The target is a CENP-V/GFA domain-containing protein from Pseudomonadota, or possibly one domain of it, with the sequence: MSDLMKNAFRAQCQCGQLSVSFTQAPVAQLVCHCRDCQAISGLPYTNIAFFKTEEQCAQGQFDPIDMTGGSGKPKQYRRCSQCNGFLYATVDVLTGLLGVAADKLEPPFEFNPMAHVWTSEKAPEVEIPSGVFQFPKAPPFRPGKKVGTAAT

The site consists mostly of loops, with a few strand residues. Against it is set a 68-residue minibinder, with the starting sequence: SLRETVEDIVATLKEMLEASDNEGYDPDEAIGRAVDQLLNNYDLSEEERREVRREVMRRMRAYVAAQQ

Predicted structure:
Amino acid sequence: MSDLMKNAFRAQCQCGQLSVSFTQAPVAQLVCHCRDCQAISGLPYTNIAFFKTEEQCAQGQFDPIDMTGGSGKPKQYRRCSQCNGFLYATVDVLTGLLGVAADKLEPPFEFNPMAHVWTSEKAPEVEIPSGVFQFPKAPPFRPGKKVGTAAT
Amino acid sequence: SLRETVEDIVATLKEMLEASDNEGYDPDEAIGRAVDQLLNNYDLSEEERREVRREVMRRMRAYVAAQQ
């Protein structure tokens, strides 16, 4: 049953040169309000779906942008080397995961966040619905890990 | 085991409730969204997923009610 219902989850940049796909559903979906995400995406917040990298298939060339995350650990945003569109990022504190710009995931994927994170950096015009968790900084759990492991 | 999975998820959801800025929001909807994604971290059949989800929601609703 599960194998017959598997669908590829695919994202690509606007020009199509940079792409990534996965065979398993994302392990977490978050809205990130941090200023790095705002600067890289050019949006007031970034919809992010986290996938396990063990099953990723990535193609194309990217320009890396290295930054330090709020935990003090490295993170790297990756933009298409042709169209400069942000597509995915790695965060060293989240080993084994790739954070994909959810707005670039192809239908029929529907983004459904479990939390808004780094809301202390939220753009003032953004309103967050009342039916979703909000954290001023990182969430208290680690995406992609068994539950009960504190996020760091 | 399914019992351990329920315990793990409930513990994390309690931590999320404590840490969330969103006082006065509807915790049942927020918990439901979170549970659906936390379950993706476990290797569960569809039936096991439904069973764990049901028990987690039952325990979290009781927990939230006791806080009031």
């Amino acid at each position: 049953m599960s194998d017959l219902m598997k669908n590829a989850f695919r994202a690509q940049c606007q020009c199509g040169q940079l792409s990534v796909s996965f065979t398993q559903a994302p392990v977490a979906q978050l809205v990130c309000h941090c200023r790095d995400c705002q600067a890289i995406s050019g949006l007031p917040y970034t919809n992010i779906a986290f996938f396990k990298t063990e099953e990723q298939c990535a193609q194309g060339q990217f320009d890396p942008i290295d930054m330090t995350g709020g935990s003090g650990k490295p993170k790297q945003y990756r933009r298409c080397s042709q169209c400069n569109g942000f597509l995915y990022a790695t965060v060293d504190v989240l080993t084994g995961l790739l954070g994909v710009a959810a707005d670039k995931l192809e239908p029929p994927f529907e983004f459904n966040p479990m939390a808004h994170v780094w809301t202390s950096e939220k753009a003032p015009e953004v309103e967050i619905p009342s039916g979703v968790f909000q954290f001023p900084k990182a969430p208290p759990f680690r995406p992609g890990k068994k539950v009960g492991t504190a996020a760091t | 085991s399914l019992r351990e999975t329920v315990e793990d998820i409930v513990a994390t959801l309690k931590e999320m409730l404590e840490a969330s800025d969103n006082e006065g929001y509807d915790p049942d909807e927020a918990i439901g969204r979170a549970v659906d994604q936390l379950l993706n971290n476990y290797d569960l059949s569809e039936e096991e997923r439904r069973e764990v989800r049901r028990e987690v929601m039952r325990r979290m609703r009781a927990y939230v009610a006791a806080q009031q």

All structures and effects on binding described here are computed predictions, and none was measured in a laboratory. Each mutant carries substitutions in the binder, is compared with the best design so far, and is carried forward only if favored.

The mutant S20W/Q37W/Y42I is strongly disfavored by the calculation. Trp20, in the binder's loop, loses serine's hydrogen bond to the backbone of target Gln134. Trp37, in helix 2, keeps the bond to the backbone of target Asn112 but loses that to Gln29, and position 42 shifts from target Lys146 to Val147. Added bulk may be a poor exchange for these bonds.

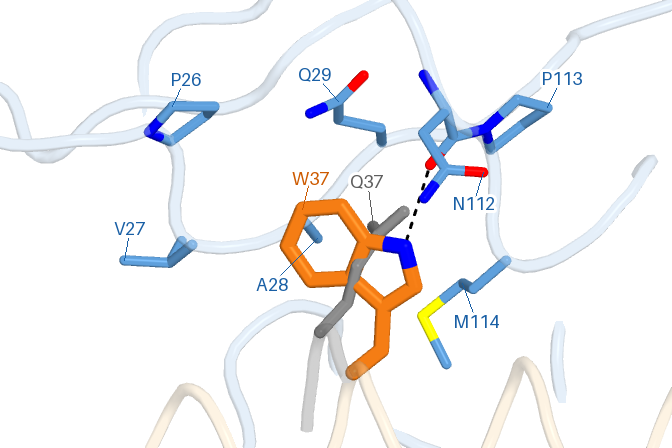
Q37W near target Gln29, Asn112 and Met114, with the old side chain gray, the new one orange and target residues blue. The close-ups each come from a single predicted structure, whose polar contacts are dashed; the text follows the consensus of the predictions, so the two can differ.

D8S/L17A/E29H is neither favored nor disfavored. Binder Ser8 gains a hydrogen bond to the backbone of target Val147, while Ala17 nearly loses target Phe133 and His29 leaves target Gly131. These changes may be minor or may cancel.

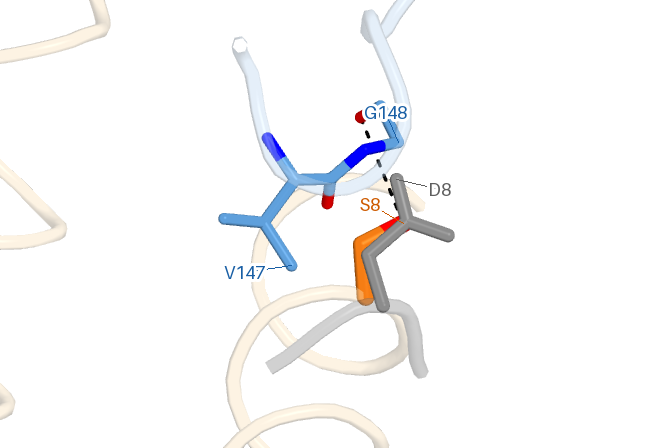
D8S beside target Val147 and Gly148.

The calculation disfavors D8L/S20L/N40V. Binder Leu20 and Val40 lack the polar groups that bonded to the target backbone at Gln134 and Pro26, and Leu8 only grazes target Val147. The binder loop also slips, with Asp21 pairing with target Gly131 instead of Gln134.

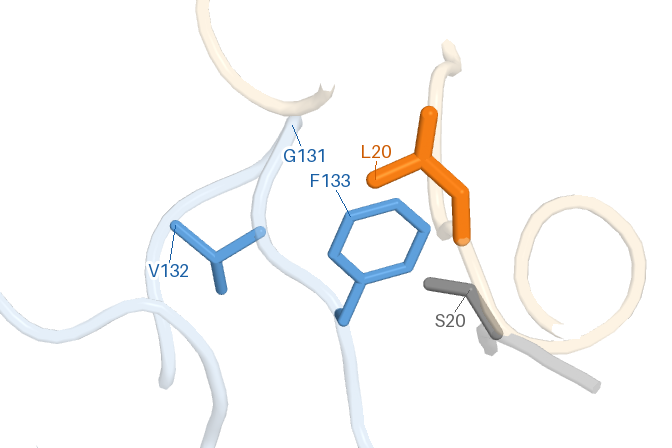
S20L near target Gly131, Val132 and Phe133, with the old binder superposed on the new pose.

S20L/I31A/Q37W is strongly disfavored. The binder cannot be placed reliably, so no new contacts can be interpreted, although two of the replaced side chains had bonded to the target backbone.

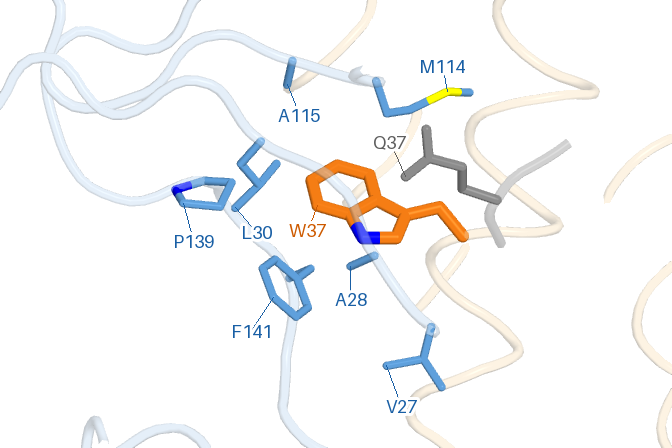
Q37W with target Val27, Ala28 and Met114.

Combining D8R with A30L is disfavored. Binder Arg8 still touches target Val147, but Leu30 loses alanine's main-chain hydrogen bond with target Gly131. The larger side chain may hold the two backbones apart.

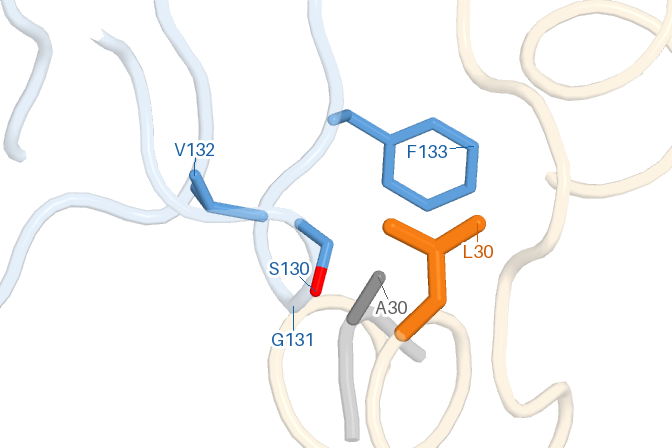
A30L beside target Gly131, Val132 and Phe133.

The calculation also disfavors E15W/R33Q. Binder Arg33 bonded to target Asn112 and the Gly131 backbone, whereas Gln33 makes neither bond, probably for lack of reach. Position 15 remains at the fringe of target Pro140.

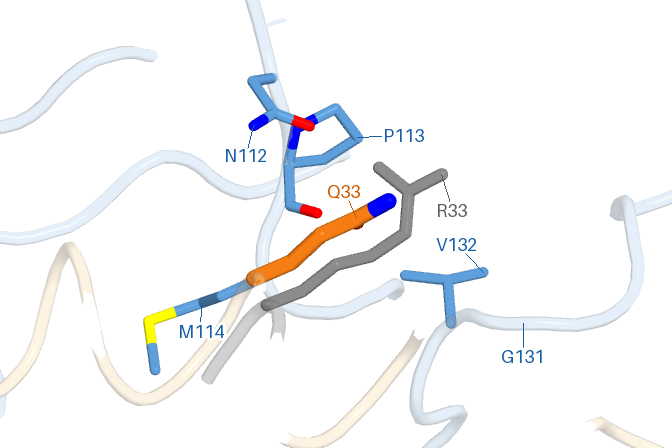
R33Q near target Asn112 and Gly131.

L17A/D21Y/E29Q is disfavored. Binder Tyr21 stays against target Pro136 but loses the main-chain bond with Gln134, while Ala17 recedes from target Phe133 and Gln29 keeps target Gly131. Since L17A appeared in a neutral mutant, the lost bond is the likelier cause.

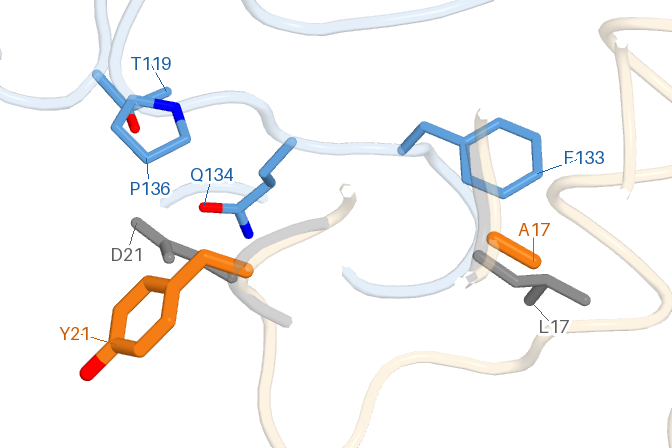
D21Y and L17A with target Phe133, Gln134 and Pro136.

The pair A19I/S20T is disfavored by the calculation. Binder Ile19 retains target Phe135 and Pro140, and Thr20 retains target Phe133 and the bond to the Gln134 backbone. The contacts do not explain the result.

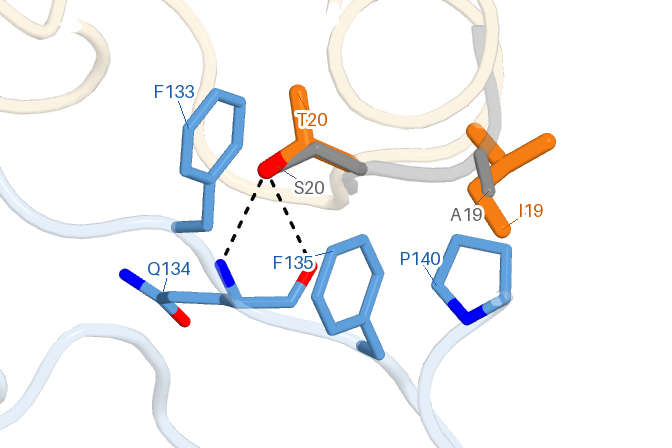
A19I and S20T with target Phe133, Gln134, Phe135 and Pro140.

S20L/Q37S is likewise disfavored. The new side chains still touch target Phe133 and Met114, respectively, but the bonds to the target backbone at Gln134, Gln29 and Asn112 disappear. Leucine has no polar group, and serine is probably too short.

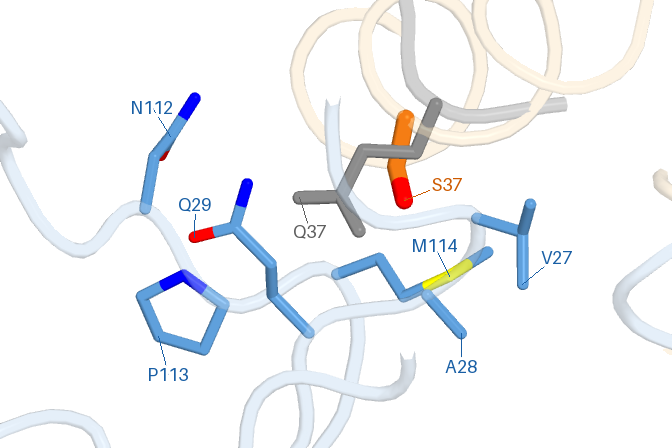
Q37S near target Gln29, Asn112 and Met114.

The calculation strongly disfavors M16V/D21M/L38H and yields no dependable complex. Binder Met16 had lain against target Phe133, Phe135, Pro140 and Phe141, Asp21 against target Pro136, and Leu38 against target Met114. A shorter residue at 16 and a more polar one at 38 may undermine hydrophobic packing.

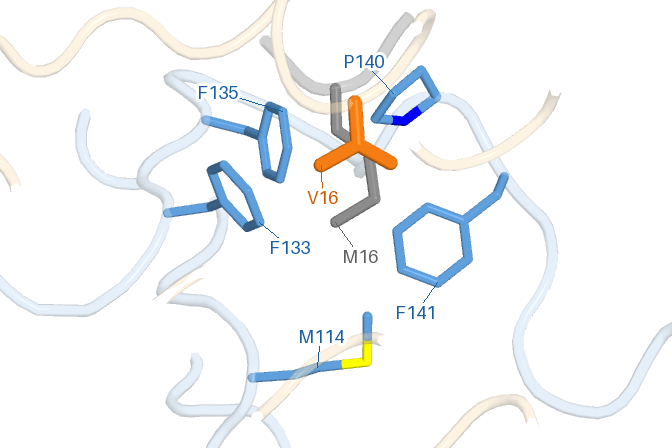
M16V with target Phe133, Phe135, Pro140 and Phe141.

D8M/E29L/Q37Y is disfavored. Binder Met8 and Leu29 keep their predecessors' partners, while Tyr37 bonds to the side chain of target Gln29 in place of its backbone. Binder Asn22 and Ala30 lose their bonds to target Val132 and Gly131, suggesting a disturbance beyond the substituted positions.

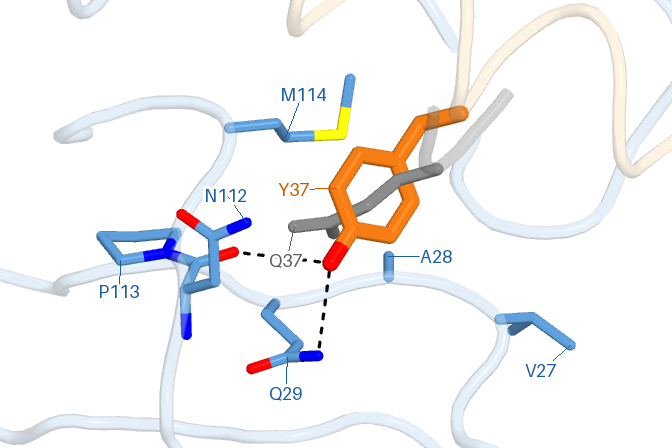
Q37Y near target Val27, Gln29, Asn112 and Met114.

The calculation is essentially indifferent to L17K/Y25M/A30G. Binder Lys17 and Gly30 make only marginal contact, and the main-chain bond to target Gly131 is lost. Position 25 moves from target Ser130 onto Gly131, Val132 and Phe133, so the flexible methionine may compensate.

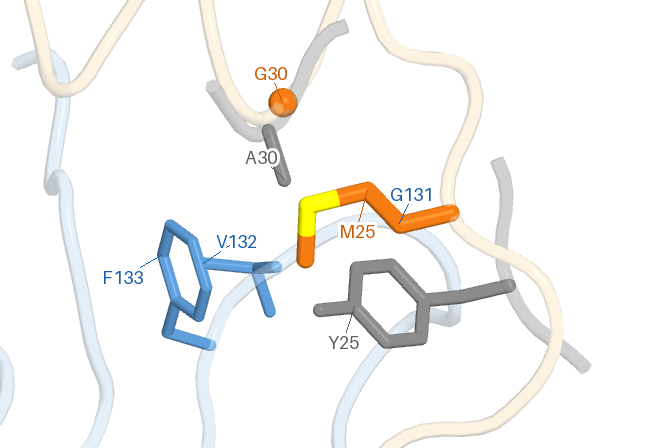
Y25M and A30G near target Gly131, Val132 and Phe133, with the old binder superposed on the new pose.

T12F/A34I is strongly disfavored. Binder Phe12 still meets target Phe141 and Val147, and Ile34 still meets target Met114 and Phe133, but binder Ala30 loses its bond with target Gly131. The larger residues may crowd spaces that were already filled.

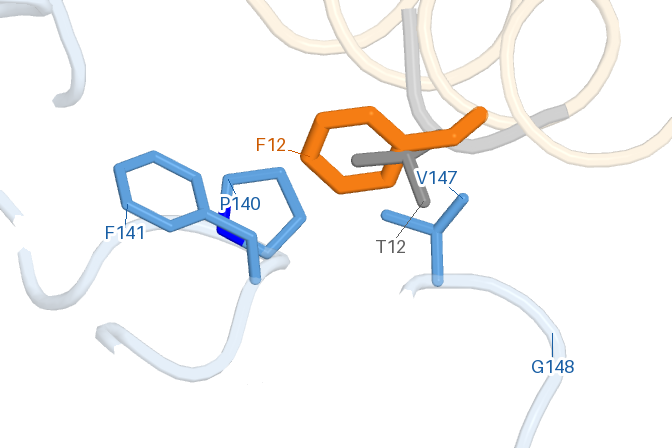
T12F beside target Phe141 and Val147.

E15A/D21S is about neutral. Binder Ala15 settles against target Pro140, and Ser21 preserves the contact with target Pro136 and the bond with Gln134. That bond joins main-chain atoms, which may explain why aspartate is dispensable.

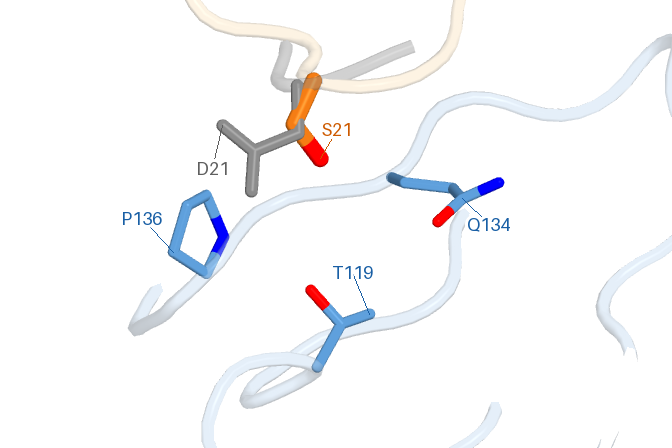
D21S beside target Gln134 and Pro136.

A19G/N41Y is favored by the calculation and becomes the best design so far. Binder Asn41 reached only target Gly144, whereas Tyr41 also covers Val27, Lys52 and Pro143 of the target and bonds to Lys52 through its own backbone. Binder Gly19 largely gives up alanine's packing on target Phe135 and Pro140. Either broader contact or a more flexible end to helix 1 could be responsible.

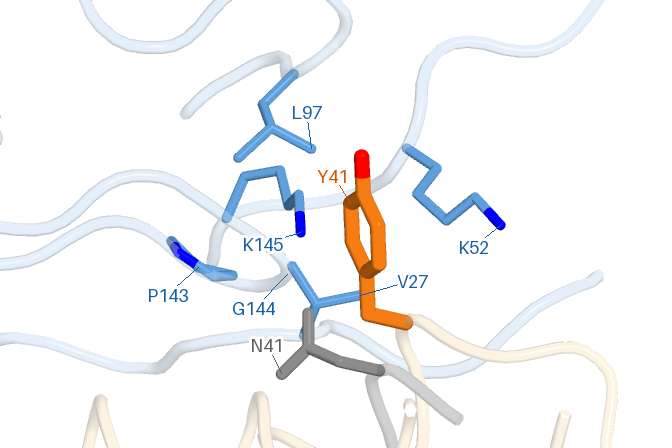
N41Y among target Val27, Lys52, Pro143 and Gly144.

On this background, I31W/Y42S is strongly disfavored. Binder Trp31 presses on target Phe133, which isoleucine only brushed, and position 42 remains marginal. Binder Tyr41 loses its bond to target Lys52. Either substitution might disturb the seating of helix 2.

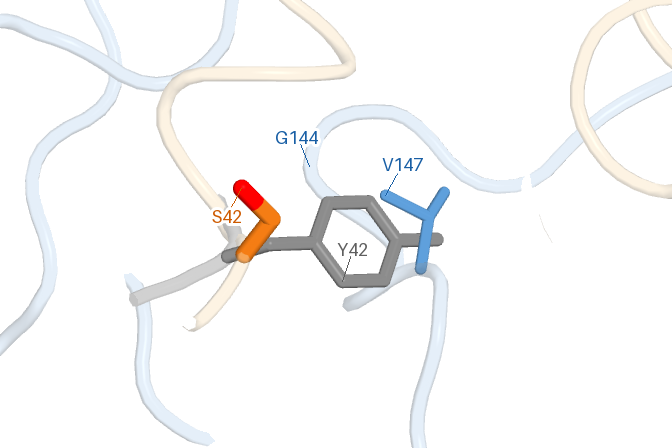
Y42S near target Gly144 and Val147.

The calculation favors S20N/Q37N, and both substitutions are carried forward. Binder Asn20 keeps the bond to the backbone of target Gln134. Binder Asn37 keeps those to the backbone of target Gln29 and Asn112 and adds one to the Gln29 side chain. Elsewhere, binder Glu15 forms a salt bridge with target Lys145, Met16 reaches target Met114, and Asn22 bonds to the backbone of target Pro129. Compact amides appear to suit the exposed target backbone.

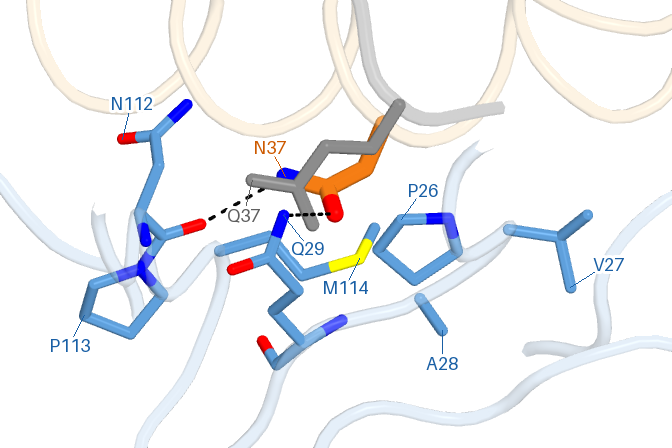
Q37N near target Gln29, Asn112 and Met114.

L17V/E29Q/Y41N is favored and becomes the best design so far. Binder Val17 and Gln29 keep target Phe133 and Gly131, respectively, while the restored Asn41 trades tyrosine's broad contact for a bond to the backbone of target Val27. Binder Ala30 regains its bond with target Gly131 and Tyr25 reaches target Phe133, although the salt bridge is lost. The ring at 41 therefore seems unnecessary in this setting.

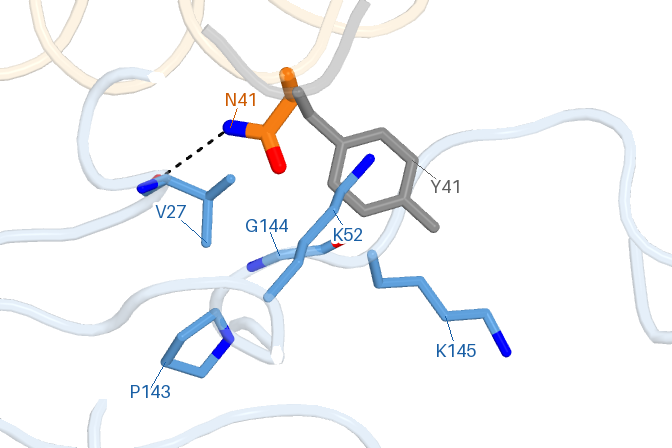
Y41N among target Val27, Lys52 and Gly144.

D21E/Q29E is neither favored nor disfavored. Binder Glu21 keeps the main-chain bond with target Gln134, and Glu29 still touches target Gly131. This hints that E29Q contributed little to the preceding gain.

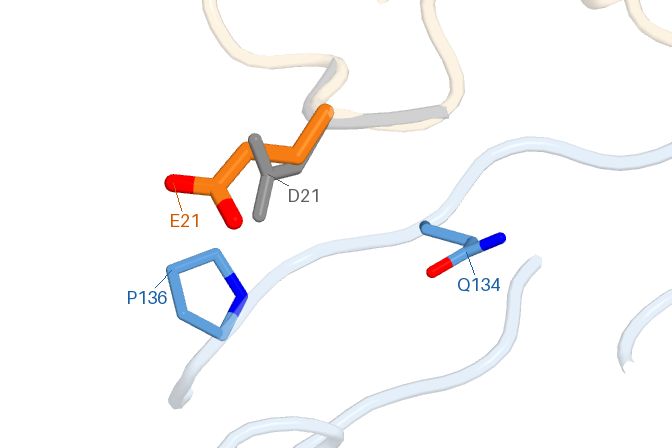
D21E beside target Gln134 and Pro136.

The overall best design, strongly favored by the calculation over the start, carries L17V, A19G, S20N, E29Q and Q37N and has a confidently predicted interface: SLRETVEDIVATLKEMVEGNDNEGYDPDQAIGRAVDNLLNNYDLSEEERREVRREVMRRMRAYVAAQQ

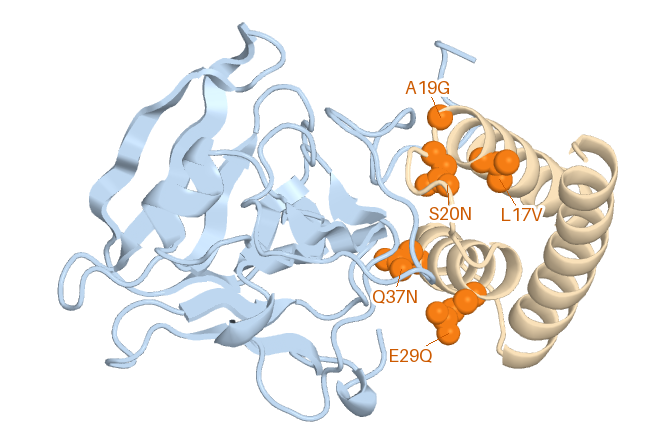
The final complex, with the target pale blue, the binder pale orange and side chains that differ from the start as orange spheres.

The predictions favor a binder that covers the target's hydrophobic surface at Met114, Phe133, Phe135 and Phe141 and hydrogen-bonds to the backbone around it. On the binder, the long, flexible Met16 supplies the packing together with the aliphatic Val17, Ile31 and Leu38 and the small Thr12, Ala30 and Ala34. Short amides at binder positions 20, 22, 37, 40 and 41, the long Arg33, and the main chain at 21, 26 and 30 supply the bonds. Positions 8, 15, 17, 21 and 29 accept some variation.

Because the substitutions came in groups, advice on any single position is an inference. The predictions argue against bulky or hydrophobic residues at binder position 20, aromatic residues or serine at 37, enlargement at 12, 30, 31 or 34, shortening at 16 or 33, and a polar residue at 38.